User: The target is a bacterial cupin: MRPGELSDSESKPEARLRAEGLDPSAWSNGPGERYDAHVHGYDKVIVVDTGSIAFGLPEWNEVVDLVAGDRLELPAATRHDAVVGPLGVRCLEAHLPAGSLRAVVHRPAGGW

The starting nanobody, numbered sequentially along its chain, is: EVQLVESGGGLVQAGGSLRLSCVASGITIGEESIAWYRQPPGNERDWVATIFDKQTQYADSVKGRFTVSRDNAKNTLYLQMNSLEPEDTATYYCWDLDNQIWGQGTLVTVSS

Reply: All structures and binding changes discussed here come from computation, not from lab measurement.

User: What does F52I/Q55V do to the nanobody?

Reply: It is expected to reduce affinity sharply. In the starting design's CDR2, Phe52 rests against the target's loop residues Pro86 and Leu87, and Gln55 against Leu87. The variant has no reliable predicted placement. Shorter, branched side chains may cover this loop poorly, though either mutation could be responsible.

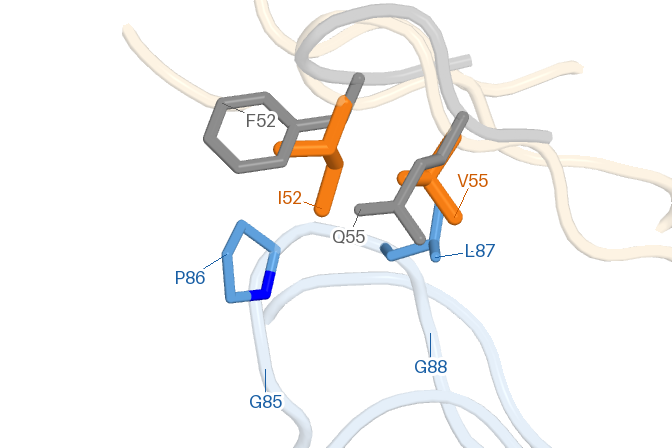
F52I/Q55V overlaid on the starting pose near target Pro86 and Leu87, with old side chains gray, new ones orange and target residues blue. Here and below, any dashes link polar atoms that lie close in one sampled model; the text goes by what most predictions agree on, which may be fewer bonds.

User: And Q57K?

Reply: A much weaker binder is expected. Gln57 in CDR2 hydrogen-bonds to the target's Thr50 and Gly51 backbone and lies against its Thr50, Leu87 and Val89. With lysine, the binding mode becomes uncertain. A positive charge probably suits neither the greasy side chains nor the nearby target Arg90.

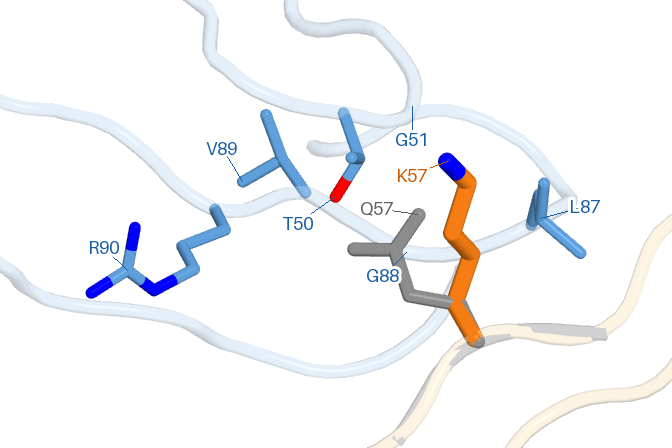
Q57K overlaid on the starting pose near target Thr50, Leu87 and Arg90.

User: What about W95L in CDR3?

Reply: Predicted affinity falls steeply. Trp95 sits against the target's Pro31, and the leucine variant finds no dependable fit. Proline stacks well on aromatic faces, and leucine likely cannot replace that broad surface.

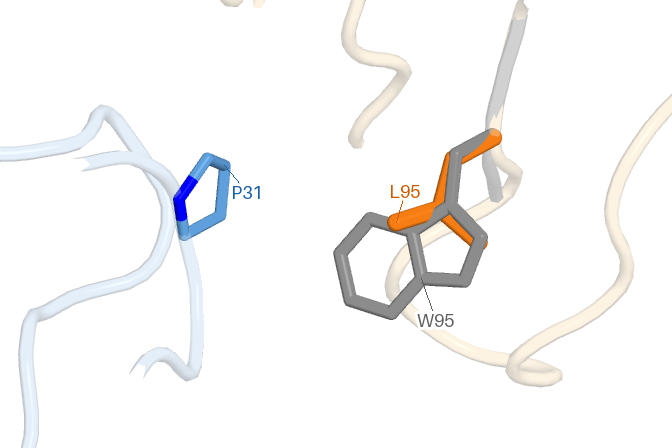
W95L overlaid on the starting pose beside target Pro31.

User: How does D98W fare?

Reply: It is expected to enhance affinity, and becomes the current lead. Neither Asp98 nor Trp98 in CDR3 touches the target consistently, so the contacts do not explain the gain.

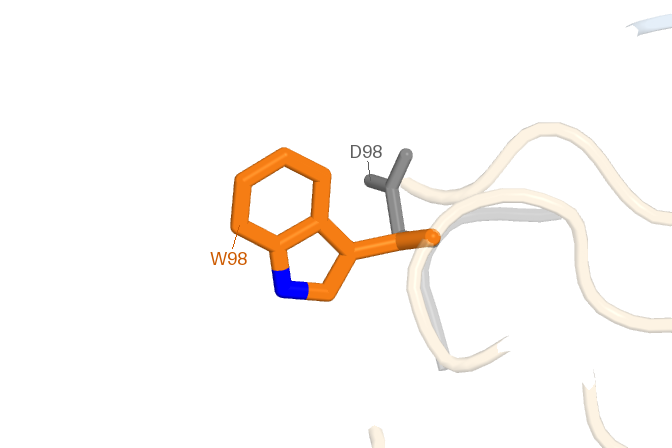
D98W, with no target residue close enough to draw.

User: What happens with F52Y/Q57M on that lead?

Reply: This variant is expected to be a stronger binder and takes over as the current lead. Tyr52 meets the target's Pro86 as phenylalanine did. Met57 gives up glutamine's hydrogen bond to target Thr50, but still lies along Thr50 and Leu87 and now reaches Gly88, Val89 and Arg90. A flexible, nonpolar chain may suit this stretch, although the two mutations arrive together.

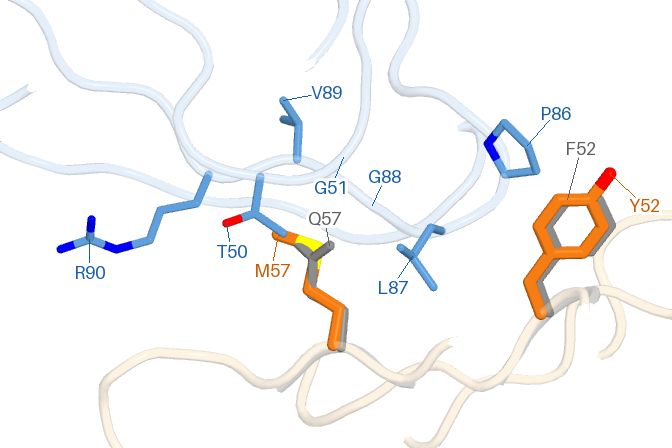
F52Y/Q57M with target Thr50 and the stretch from Pro86 to Arg90.

User: What does S33K/Y52R give?

Reply: A large loss of affinity is expected. Ser33 in CDR1 hydrogen-bonds to the backbone of target Pro86, and both it and Tyr52 nestle against that proline. The variant cannot be placed with confidence. Long, charged side chains are plausibly a poor match for this uncharged spot.

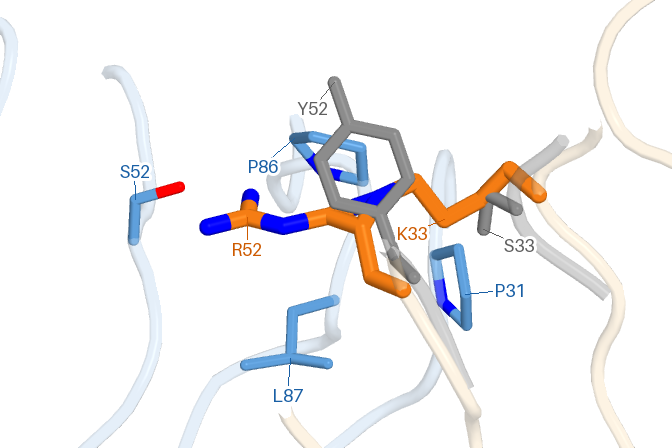
S33K/Y52R overlaid on the lead's pose near target Pro31, Pro86 and Leu87.

User: And T28D/K54G?

Reply: Predicted affinity is essentially unchanged, so the current lead stays. These CDR1 and CDR2 positions make no persistent target contact before or after, which may be why they tolerate the changes.

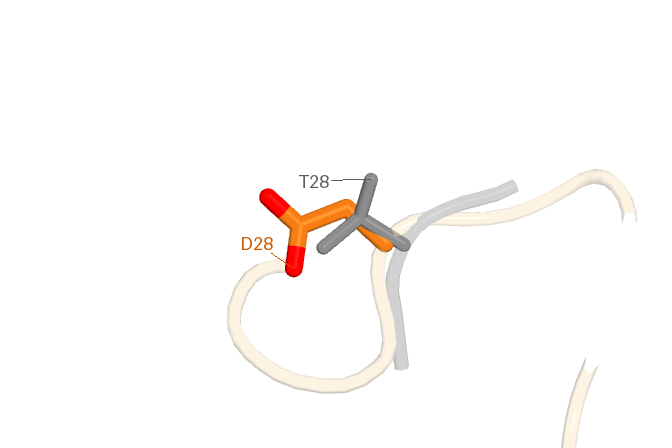
T28D, with no target residue in drawing range.

User: What about Y52G?

Reply: It is expected to be a far weaker binder. Tyr52's contact with target Pro86 disappears, and glycine only grazes Leu87. The binder's Ser33 also stops nestling against Pro86, while its Met57 loses target Arg90 and picks up Gly51. The ring seems to help seat the neighboring residues too.

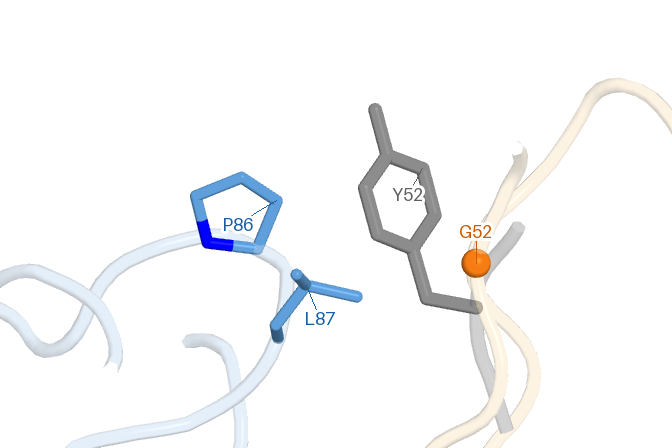
Y52G beside target Pro86 and Leu87.

User: How does S33T/Y52L compare with the lead?

Reply: It is expected to reduce affinity greatly. Thr33 leans on target Pro31 and loses serine's hydrogen bond and close fit to Pro86. Leu52 merely brushes Pro86 and Leu87. Both changes loosen the modelled hold on Pro86, so neither can be singled out.

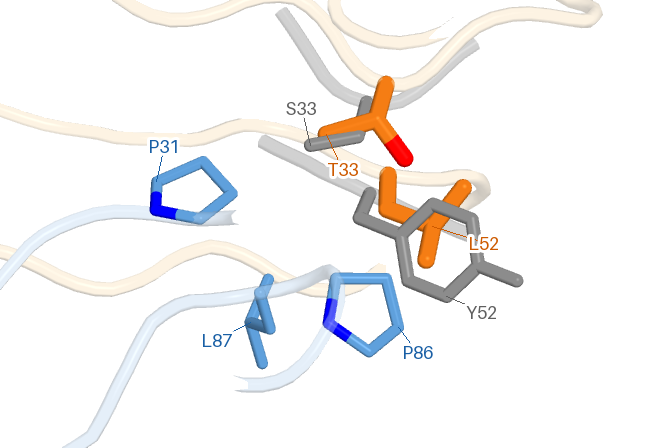
S33T/Y52L with target Pro31, Pro86 and Leu87.

User: And Y52F/T56I?

Reply: Affinity is expected to stay about level, and the pair is not kept. Phe52 preserves the contact with target Pro86, suggesting that the ring matters more than tyrosine's hydroxyl. Ile56 in CDR2 skims target Leu87, just as threonine does.

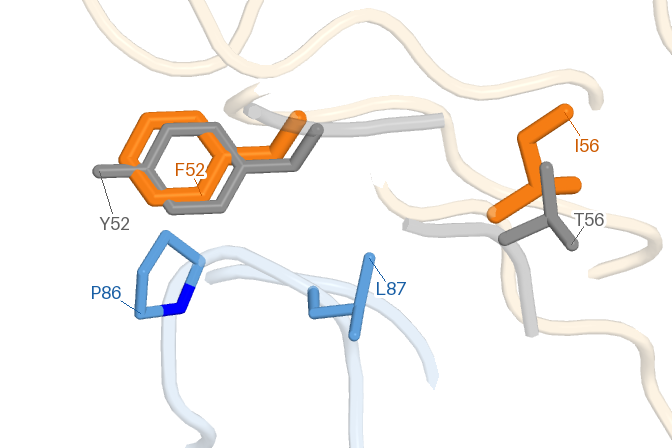
Y52F/T56I beside target Pro86 and Leu87.

User: What does S33Y do?

Reply: The prediction is a much weaker binder. Serine's snug, hydrogen-bonded contact with target Pro86 gives way to an unresolved binding mode. Tyrosine keeps a hydroxyl, but probably carries it on far too large a side chain.

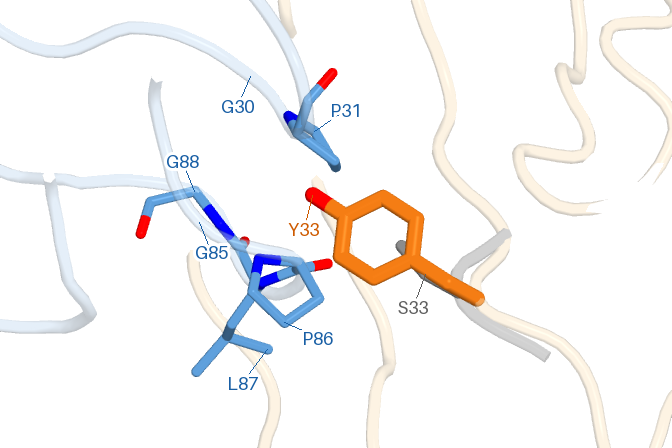
S33Y overlaid on the lead's pose near target Pro31, Pro86 and Leu87.

User: What about A35M/L97I?

Reply: Expected affinity drops heavily. Ala35 in CDR1 touches target Pro31, and Leu97 in CDR3 spans Pro31 and Pro86. No trustworthy arrangement emerges for the variant. Methionine may crowd Pro31, or isoleucine's different branching may spoil the fit across the prolines.

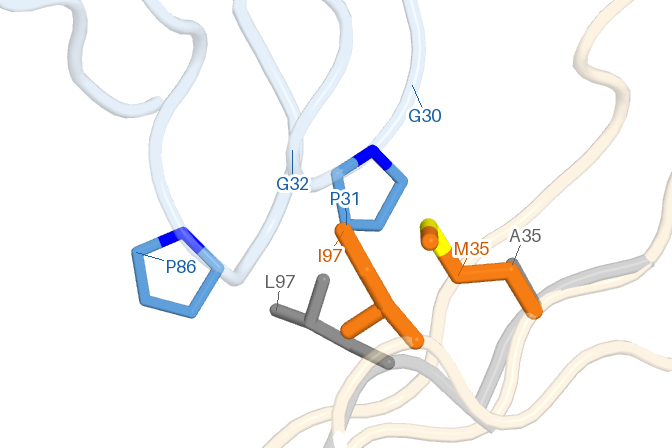
A35M/L97I overlaid on the lead's pose near target Pro31 and Pro86.

User: And Y52R/M57I?

Reply: This pair is expected to reduce affinity severely. It replaces the ring on target Pro86 and the methionine running from Leu87 to Arg90, leaving the complex poorly defined. Arginine lacks the aromatic ring, and isoleucine may lack methionine's reach.

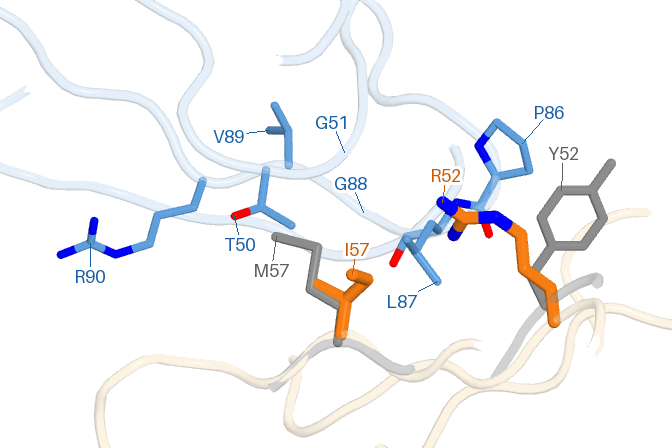
Y52R/M57I overlaid on the lead's pose near target Pro86, Leu87 and Arg90.

User: How does Q55W/M57V turn out?

Reply: A far weaker binder is predicted. Gln55 and Met57 both contact target Leu87 in the current lead, whereas the variant has no credible placement. Tryptophan could crowd that leucine, and valine could fall short of the target's Val89 and Arg90.

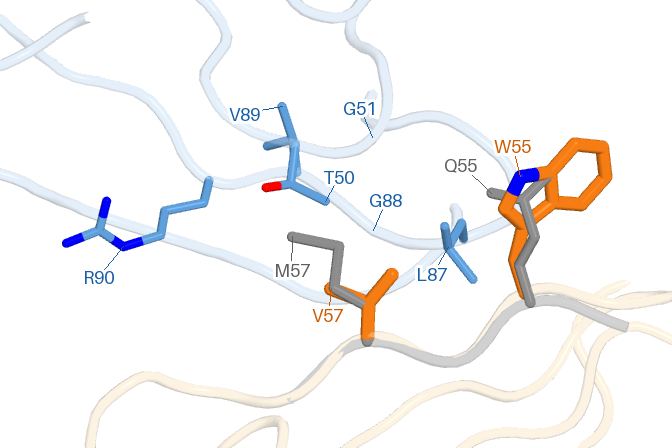
Q55W/M57V overlaid on the lead's pose near target Leu87, Val89 and Arg90.

User: What about T56I/A59H?

Reply: It is expected to enhance affinity, and both mutations enter the current lead. Ile56 only skims target Leu87, as before. Ala59 in CDR2 has no lasting contact, but the longer, polar His59 hydrogen-bonds to target Ser28. That bond is the likelier source of the gain, although A59H is not assessed alone.

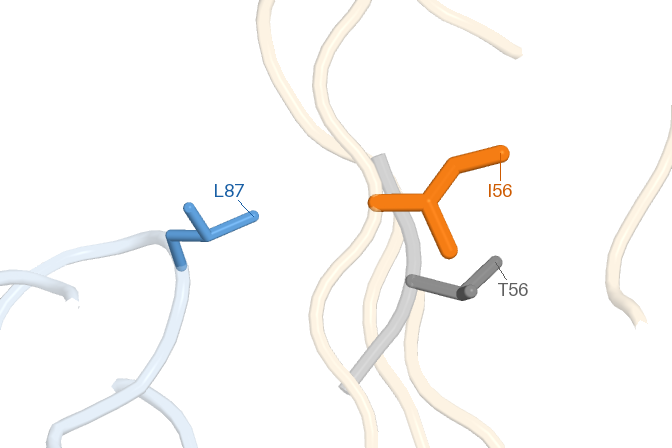
T56I beside target Leu87.

User: And S33N?

Reply: It is expected to be a much weaker binder. Asn33 retains the hydrogen bond to the backbone of target Pro86 but loses serine's close fit against that residue. The bond alone appears insufficient, and small size probably matters as well.

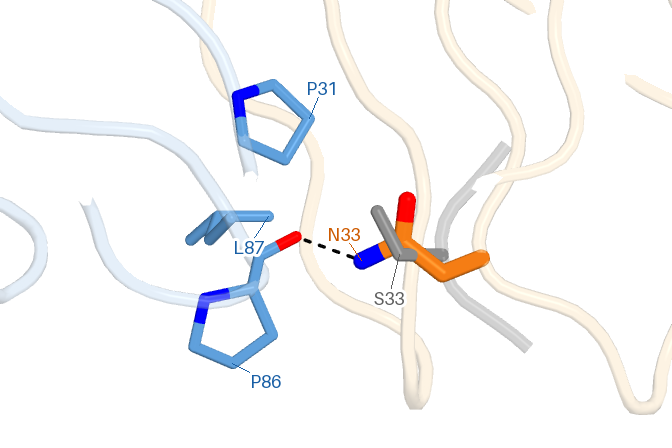
S33N with target Pro31, Pro86 and Leu87.

User: What does S33V/W95Y do?

Reply: Predicted affinity declines sharply. Val33 touches target Pro31 and Pro86 but cannot form serine's hydrogen bond, and Tyr95 hardly reaches the Pro31 that tryptophan covers. The binder's Tyr52 also loses Pro86. New contacts from its Trp47 to target Ser28 and its Met57 to target Gly51 apparently do not compensate.

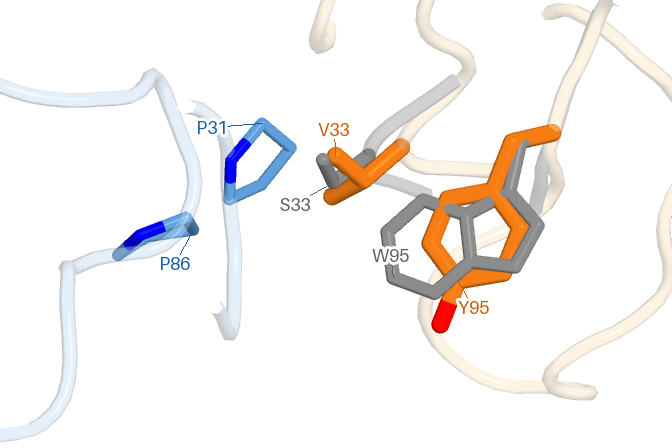
S33V/W95Y with target Pro31 and Pro86.

User: How about T28N/E32D?

Reply: No appreciable change in affinity is expected, and the current lead stands. Neither CDR1 position engages the target consistently, with the old side chains or the new.

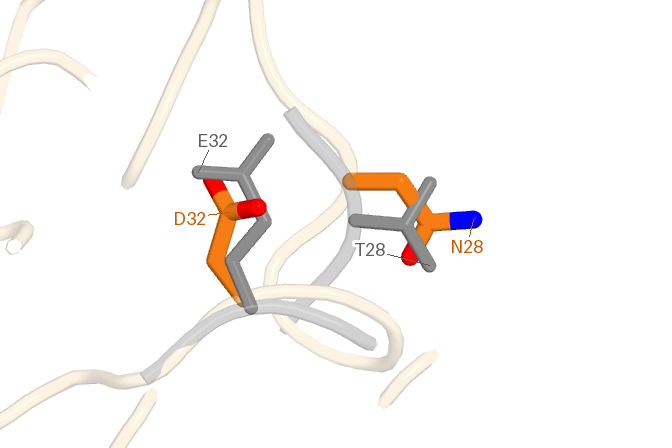
T28N/E32D, with no target residue near enough to show.

User: And T50H/W95F?

Reply: This variant is expected to reduce affinity by a wide margin. The binder's Thr50 in CDR2 fits against target Pro31 and Leu87 and hydrogen-bonds to the Leu87 backbone, while Trp95 covers Pro31. After the mutations, the complex is too uncertain to read contacts from. Histidine may be too bulky, or phenylalanine too small.

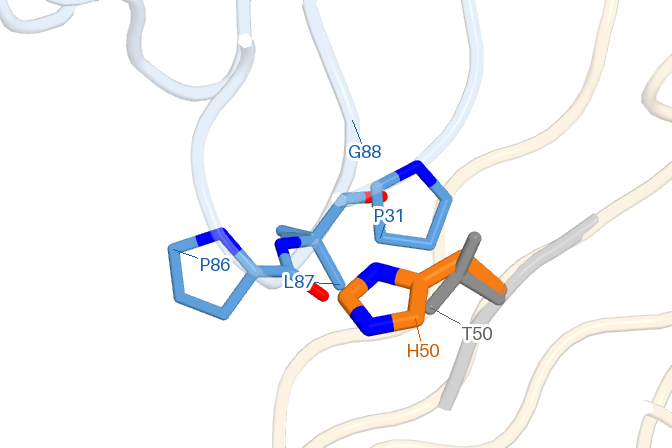
T50H/W95F overlaid on the lead's pose near target Pro31 and Leu87.

User: Which design is best overall?

Reply: The lead carrying F52Y/T56I/Q57M/A59H/D98W is expected to be a far stronger binder than the start, and its interface is predicted with confidence. Its sequence is: EVQLVESGGGLVQAGGSLRLSCVASGITIGEESIAWYRQPPGNERDWVATIYDKQIMYHDSVKGRFTVSRDNAKNTLYLQMNSLEPEDTATYYCWDLWNQIWGQGTLVTVSS

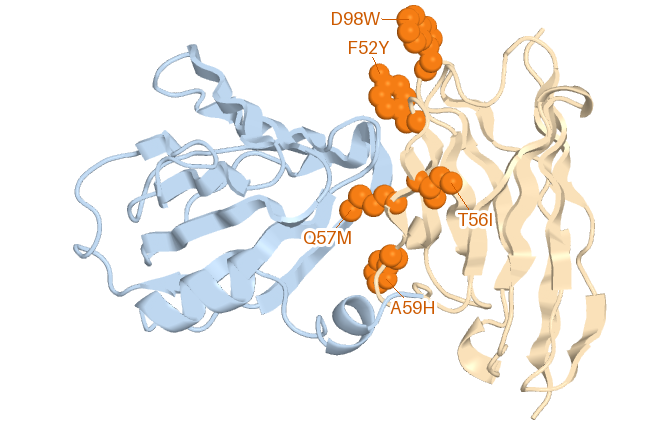
The whole final complex, with the target pale blue, the binder pale orange and side chains that differ from the start as orange spheres.

User: What does this target want from a binder?

Reply: The predictions favor a close, largely nonpolar fit around the target's Pro31, Pro86 and Leu87. On the binder, that means a small, hydrogen-bonding Ser33, an aromatic tyrosine or phenylalanine at 52, and the broad ring of Trp95. Ala35, Thr50, Gln55 and Leu97 complete this core and look worth keeping, though each is changed only alongside another mutation.

Around the core, they favor a long, uncharged Met57 reaching toward target Val89 and Arg90, and His59 hydrogen-bonding to target Ser28. Trp98 is also favored, for no evident reason. The framework contributes through positions never varied: Tyr37 hydrogen-bonds to target Glu33, Trp47 lies along target Asn29 to Pro31, and Asp60 forms a salt bridge with target Arg90.

The predictions argue against enlarging binder position 33, removing the ring at 52, shrinking Trp95 or putting a positive charge at 57. Binder positions 28, 32 and 54, which make no consistent contact, appear more forgiving.